The target is a DUF2283 domain-containing protein from Actinomycetes, possibly a single domain of it: MPSFVVEYNRRTGAVHVTEFATSGEGVRRRLELERVRVNKDIEIVSLVSDSIETVRRTHSRYFARELAPQ

The starting binder is a 126-residue nanobody (VHH): QVQLVESGGGLVQAGGSLRLSCAASGLTVSKYTMAWFRRAPGKEREFVAAIKAFFGNTYYADSVKGRFTISRDHAKNTVSLQMNSLRPEDTAVYYCAAVHGYGSFGFYNPENYDYWGQGTRVTVSA

Structure prediction before any mutation:
């Protein structure tokens, strides 16, 4: 089952999402990111889900404050 | 191994159209943010268009808005740039670029892209 690693800045609302084929790969990536994280406003999670659409629906706050250049 | 290969460049008269294609291997285009950049002689690379991973939101430089359309084809694993109403100032080498994932990052900044094609030349004559 796929996993999605989310990096979310709870102060600015900026987000980055990557998809991995397995939950183990997602957990490994999250741990790598935690190891080098210096900005404590950054939340890092690994979510097991069948699709990015499900993640967007179940974790909508991660997608509400996305910066969109024009 | 990731590889991006551009094609479809050439010589065209002003007002004409071209369609550029970027064939990807070693990545799935729908899981990457894909972009086109261009480099005119004597200038720095500039952003042209992007399509974000997953949901496929598209973004364009002001200078090409309404004339160029970025799209992707999952079955062929390609990203395309349809260029209409071409002008001499569109003359450049066009590059396909990719970065893993979807994000709020500055997708207009070439420094944020990890993979690059070798480019395809577009020449628009007056």
């Amino acid at each position: 089952m796929p996993s999605f690693v989310v990096e979310y800045n709870r102060r600015t609302g900026a987000v980055h999402v990557t998809e991995f084929a397995t939950s183990g790969e997602g957990v490994r990536r999250r741990l790598e990111l935690e190891r080098v994280r210096v900005n404590k406003d950054i939340e890092i999670v690994s979510l097991v889900s069948d699709s990015i659409e499900t993640v967007r629906r179940t974790h909508s706050r991660y997608f509400a404050r996305e910066l969109a250049p024009q | 191994q990731v590889q991006l290969v551009e094609s479809g460049g050439g010589l065209v008269q002003a007002g004409g159209s071209l369609r550029l294609s970027c064939a990807a291997s070693g990545l799935t285009v729908s899981k990457y943010t894909m972009a086109w950049f261009r480099r005119a002689p004597g200038k720095e690379r500039e952003f042209v268009a992007a399509i974000k991973a997953f949901f496929g939101n598209t973004y364009y430089a002001d200078s090409v808005k309404g004339r160029f359309t970025i799209s992707r084809d999952h079955a062929k694993n390609t990203v395309s740039l349809q260029m209409n109403s071409l002008r001499p100032e569109d003359t450049a080498v066009y590059y396909c670029a990719a970065v893993h994932g979807y994000g709020s990052f500055g997708f207009y900044n070439p420094e944020n892209y990890d993979y690059w094609g070798q480019g395809t030349r577009v020449t628009v004559s007056a």

The site on the target centres on a strand running from G13 to F20. Around it lie the helical residues I52, E53, R56, Y62 and F63, and the loop residues T12, R65 to A68, and Q70. All structures and outcomes here are predictions from a model, and none has been checked by experiment. Every swap is in the binder, and numbering is sequential along each chain, with no antibody scheme applied. The starting design, which is the initial running best, has no reliably predicted position on the target.

Against the running best, Y to I at position 102, in CDR3, is predicted to make a poorer binder. The swap replaces a flat aromatic ring with a smaller, branched aliphatic group. Neither version docks convincingly, so no particular contact can be blamed, and Y102 stays.

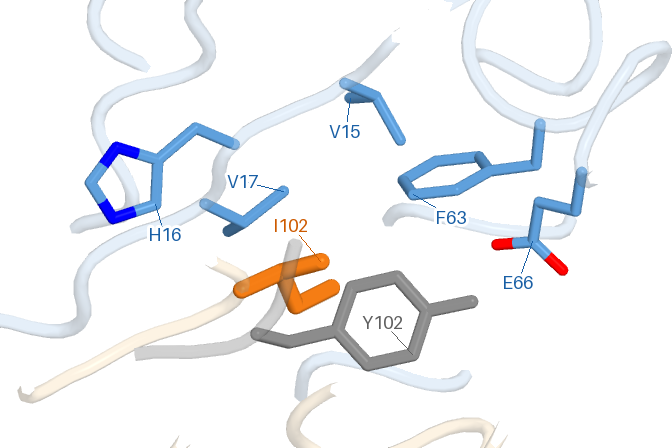
Y to I at binder position 102, with the old side chain in gray, the new one in orange, and target residues V15, H16, V17, F63 and E66 in blue. Only one of the repeated predictions is pictured each time, with dashes for its possible hydrogen bonds; a bond that most other predictions lack is treated as absent in the text.

Applied to the running best, F to G at position 107 disfavors predicted binding. Glycine removes the ring and frees the CDR3 backbone. Either change could be costly, but with both poses uncertain the cause remains open.

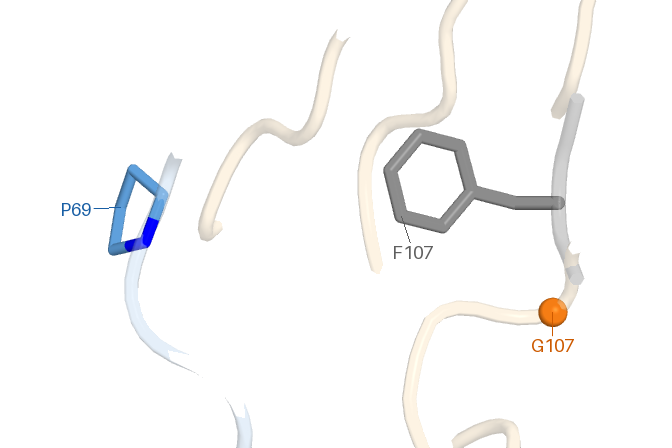
F to G at binder position 107, with target residue P69.

The mutant with F to R at position 105 is expected to bind about as well as the running best. A CDR3 ring gives way to a long, positively charged side chain, which finds no lasting partner on the target. The swap is not carried forward.

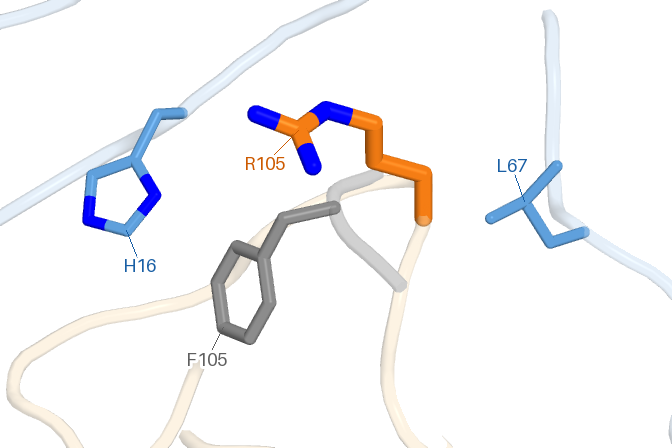
F to R at binder position 105, with target residues H16 and L67.

In CDR2, F to Y at position 55 is modelled as probably looser than the running best. Tyrosine adds only a hydroxyl, a group that is costly to bury without a hydrogen-bond partner. Neither design is placed well enough to tell whether that happens here.

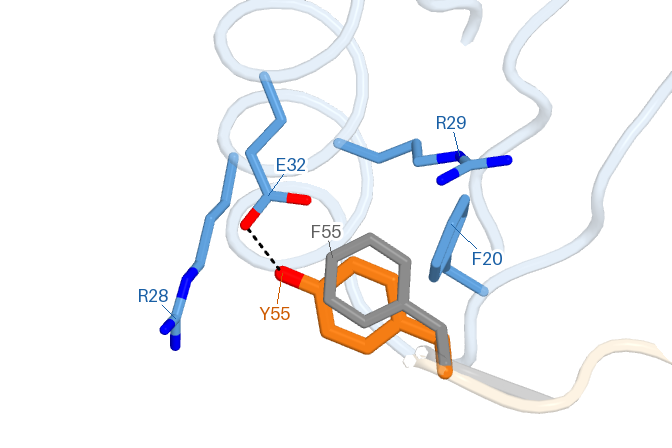
F to Y at binder position 55, with the old binder laid onto the new pose and target residues F20, R28, R29 and E32 drawn.

For S to P at position 104, predicted affinity falls relative to the running best. Proline restricts the CDR3 backbone and removes both the serine hydroxyl and the backbone NH. Lost hydrogen bonding is a plausible reason, though there is no dependable pose to check it against.

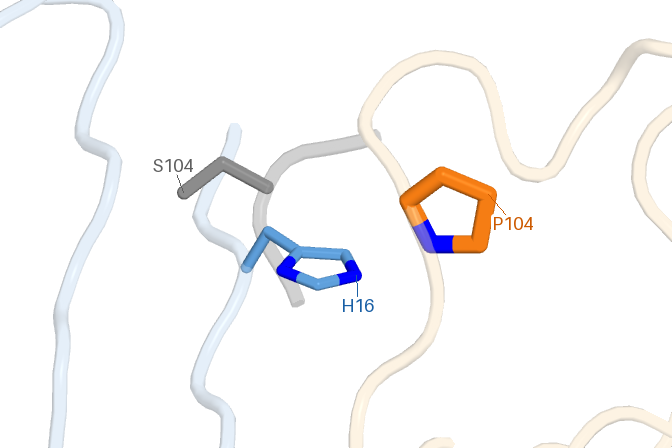
S to P at binder position 104, with the old binder laid onto the new pose and target residue H16 drawn.

Against the running best, Y to N at position 102 likely loses on computed binding. The docking is again unresolved. Since a polar and an aliphatic replacement both fare worse than tyrosine, this position may prefer a large aromatic ring.

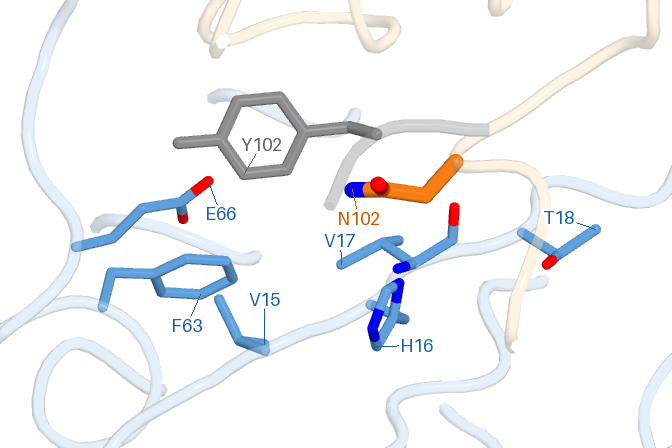
Y to N at binder position 102, with target residues V15 to T18, F63 and E66.

Swapping F to L at position 54, in CDR2, is predicted to leave a poorer binder than the running best. Leucine remains hydrophobic but offers less flat surface. That may be what matters, although neither model gives contacts firm enough to say.

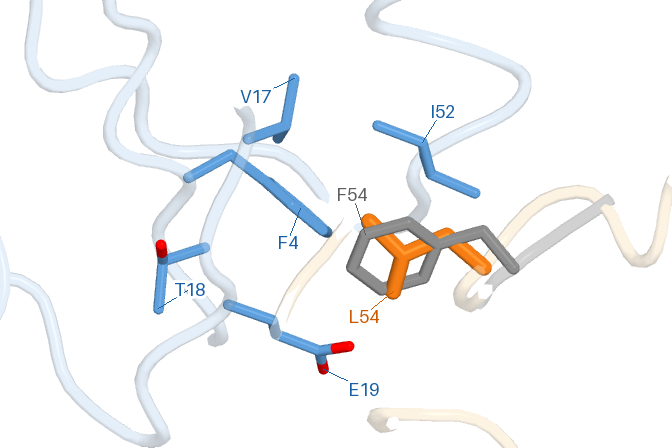
F to L at binder position 54, with target residues F4, V17, T18, E19 and I52.

Applied to the running best, still the starting design, Y to R at position 108 favors predicted binding. The new CDR3 arginine holds no consistent contact with the target, so the contacts do not account for the gain. An effect on loop shape or long-range electrostatics is possible. This mutant becomes the running best.

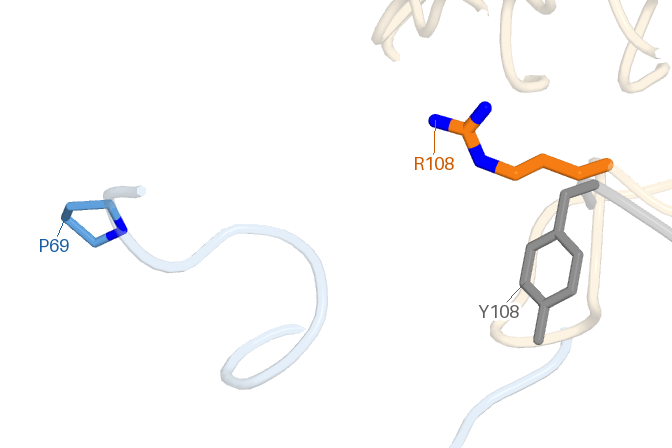
Y to R at binder position 108, with target residue P69.

The mutant combining K to N at position 31 with H to R at position 100 is expected to be far looser than the running best. Before the swaps, K31 in CDR1 lies against the target's E19 and forms a salt bridge with it. H100 in CDR3 makes a backbone hydrogen bond to the target's H16 and rests on its T18. Afterwards the binder has no settled pose. Asparagine cannot supply the charge, and arginine may fit poorly where the histidine ring sits, but this mutant cannot separate the two effects. Both swaps are dropped.

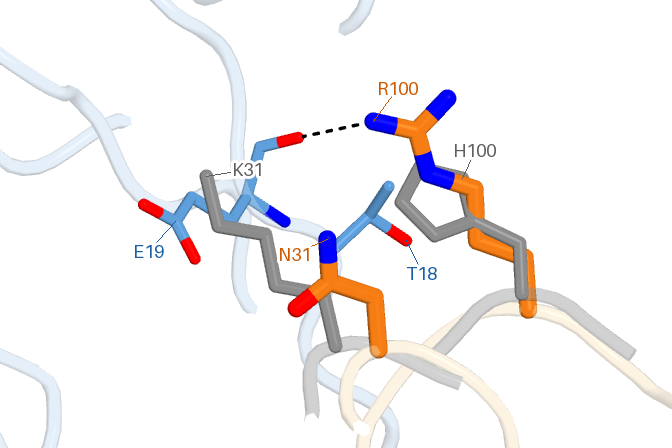
K to N at binder position 31 and H to R at position 100, with target residues T18 and E19.

On its own, K to S at position 31 is modelled as much looser than the running best. Serine is short and neutral, so it cannot replace the lysine's salt bridge to the target's E19, and the docking becomes uncertain. Changing this position alone is enough for a large loss, which suggests that the charge pair helps anchor the binder.

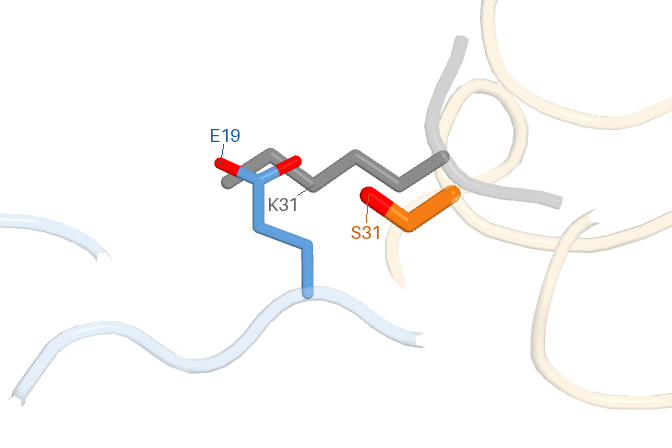
K to S at binder position 31, with target residue E19.

For Y to W at position 102, predicted affinity rises relative to the running best. The tyrosine's only steady contact is a backbone-to-backbone hydrogen bond with the target's V17. Tryptophan keeps that bond and also lays its side chain against the target's V15, V17, F63 and E66. The broader ring appears to cover a largely hydrophobic patch between strand and helix, consistent with the poorer results for the smaller isoleucine and asparagine. W102 joins R108 in the running best.

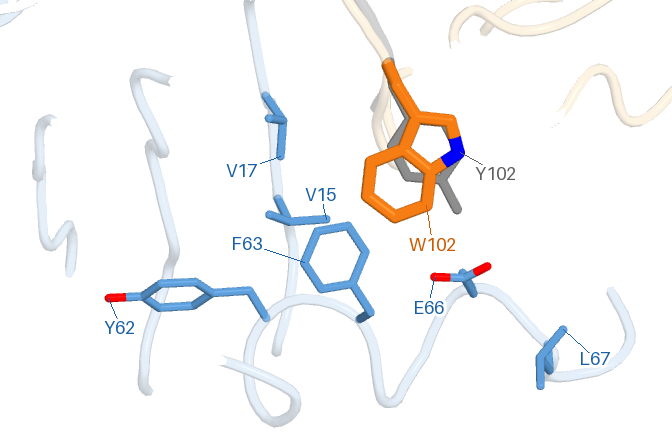
Y to W at binder position 102, with target residues V15, V17, Y62, F63, E66 and L67.

Against the running best, F to T at position 55 likely loses heavily on computed binding. The phenylalanine nestles against I52, R56 and F63 on the helical side of the target's site, whereas the threonine mutant cannot be placed with confidence. Threonine is probably too small and polar to cover that surface. Tyrosine also fares worse, so the preference seems to be for a wholly nonpolar ring, and F55 stays.

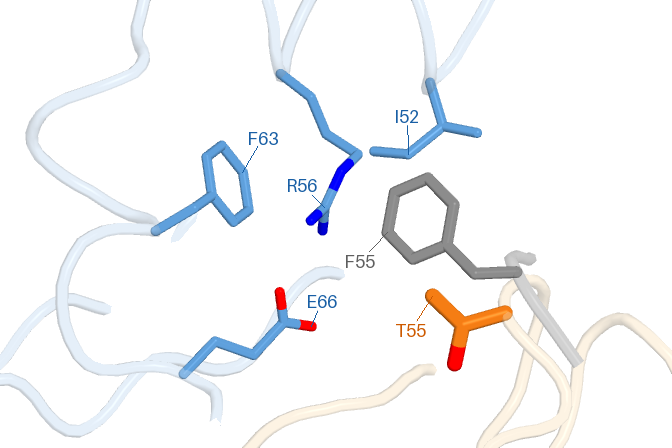
F to T at binder position 55, with target residues I52, R56, F63 and E66.

Swapping G to E at position 101 is predicted to leave a far poorer binder than the running best. This CDR3 glycine only grazes the target's H16, V17 and T18, but both its neighbours in the binder hydrogen-bond to that strand. With glutamate, no clear pose remains. There is probably little room for a side chain so close to the strand, especially a charged one, and the glycine is retained.

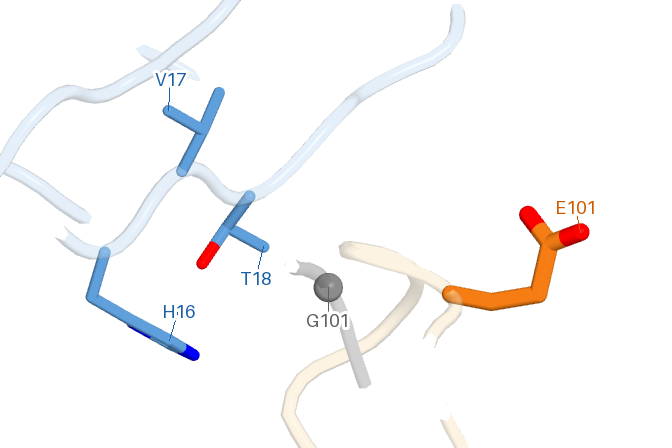
G to E at binder position 101, with target residues H16, V17 and T18.

Applied together to the running best, V to L at position 99 and G to P at position 103 favor predicted binding. The valine has no stable contact, while the longer leucine reaches the target's H16. The glycine merely brushes the target's V15 and H16, while proline sits against H16 and may also stiffen CDR3.

Contacts shift elsewhere in the loop too. The binder's S104 now rests on the target's V15, its F105 trades the target's H16 for A14, and its R108 gains a hydrogen bond to the backbone of the target's Q70. Neither swap is tested alone, so the credit belongs to the pair, and both enter the running best.

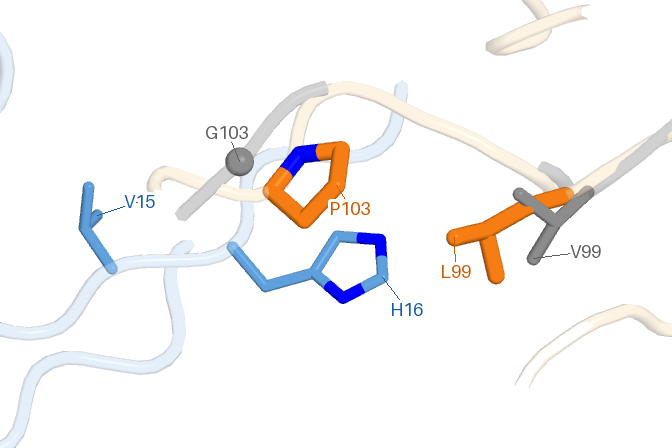
V to L at binder position 99 and G to P at position 103, with target residues V15 and H16.

In this background, the mutant with F to R at position 105 is expected to be tighter than the running best. Phenylalanine touches only A14 on the target. Arginine keeps that contact and extends to the target's L67 and Q70, although the binder's R108 gives up its hydrogen bond to Q70. The same swap is neutral in the starting design, so its value seems to depend on the intervening swaps, perhaps because they position CDR3 where a long side chain can reach the target loop. R105 is carried forward.

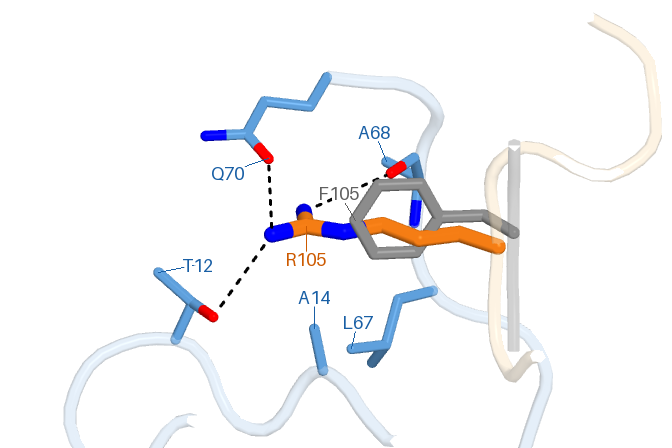
F to R at binder position 105, with target residues T12, A14, L67, A68 and Q70.

Back in CDR1, K to D at position 31 is modelled as far looser than the running best. The swap puts a negative charge where lysine pairs with the target's E19, and the binder no longer docks reliably. Repulsion may contribute, but neutral serine also causes a large loss, so the missing salt bridge is the simpler common explanation. K31 stays.

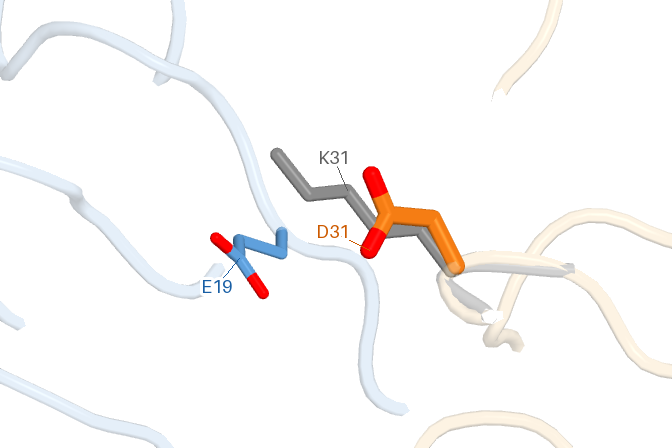
K to D at binder position 31, with the mutant laid onto the earlier design's pose and target residue E19 drawn.

For L to N at position 99 combined with R to K at position 105, predicted affinity falls sharply relative to the running best. The leucine lies against the target's H16 and the arginine against its A14, L67 and Q70, while the mutant has no trustworthy pose. Asparagine makes a hydrophobic contact residue polar, and lysine keeps the charge but lacks arginine's flat guanidinium group. Either or both could be responsible, and neither is kept.

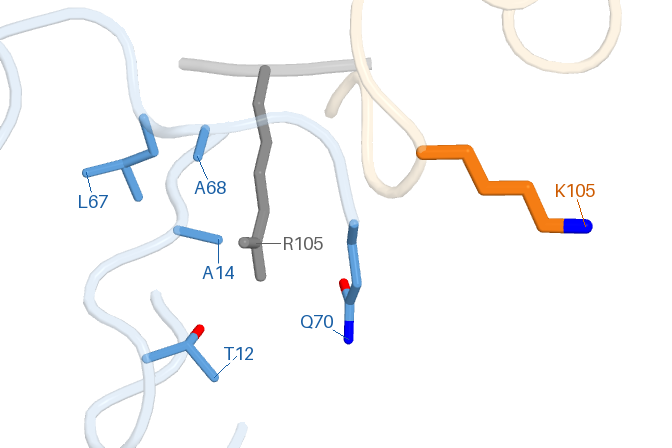
R to K at binder position 105, with the mutant laid onto the earlier design's pose and target residues T12, A14, L67, A68 and Q70 drawn.

The best design overall carries V to L at position 99, Y to W at 102, G to P at 103, F to R at 105 and Y to R at 108. It has a confidently modelled interface and is predicted to bind far better than the start.

Its sequence is: QVQLVESGGGLVQAGGSLRLSCAASGLTVSKYTMAWFRRAPGKEREFVAAIKAFFGNTYYADSVKGRFTISRDHAKNTVSLQMNSLRPEDTAVYYCAALHGWPSRGFRNPENYDYWGQGTRVTVSA

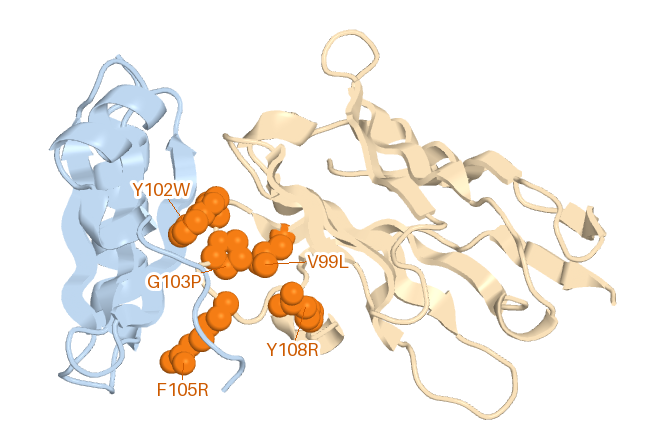
The whole final complex, with the target in pale blue, the binder in pale orange, and the side chains that differ from the start as orange spheres.

The predictions favor a binder whose CDR3 runs along the target's strand and pairs with its backbone. In the final model, the binder's H100, W102 and S104 hydrogen-bond to the target's H16, V17 and V15 respectively, and S104 also bonds to the backbone of the target's L67. Along this stretch, the favored side chains are a broad aromatic at 102 over the target's V15, V17 and F63, leucine at 99 together with proline at 103 against its H16, and arginine at 105 reaching its A14, L67 and Q70. Position 101 is best left as glycine.

Around that core, the predictions favor lysine at binder position 31 to pair with the target's E19. They also favor phenylalanines at 54 and 55, the first on the target's V17, E19 and I52, the second on its I52, R56 and F63. The target's E66 is met by the binder's Y59 and F107 and by a salt bridge from R108, although that bridge is absent when the arginine is first introduced.

The changes to avoid, on these predictions, are removing or reversing the positive charge at binder position 31, giving up the rings at 54, 55, 102 or 107, adding a hydroxyl to the ring at 55, and placing glutamate at 101 or proline at 104, where the two backbones meet.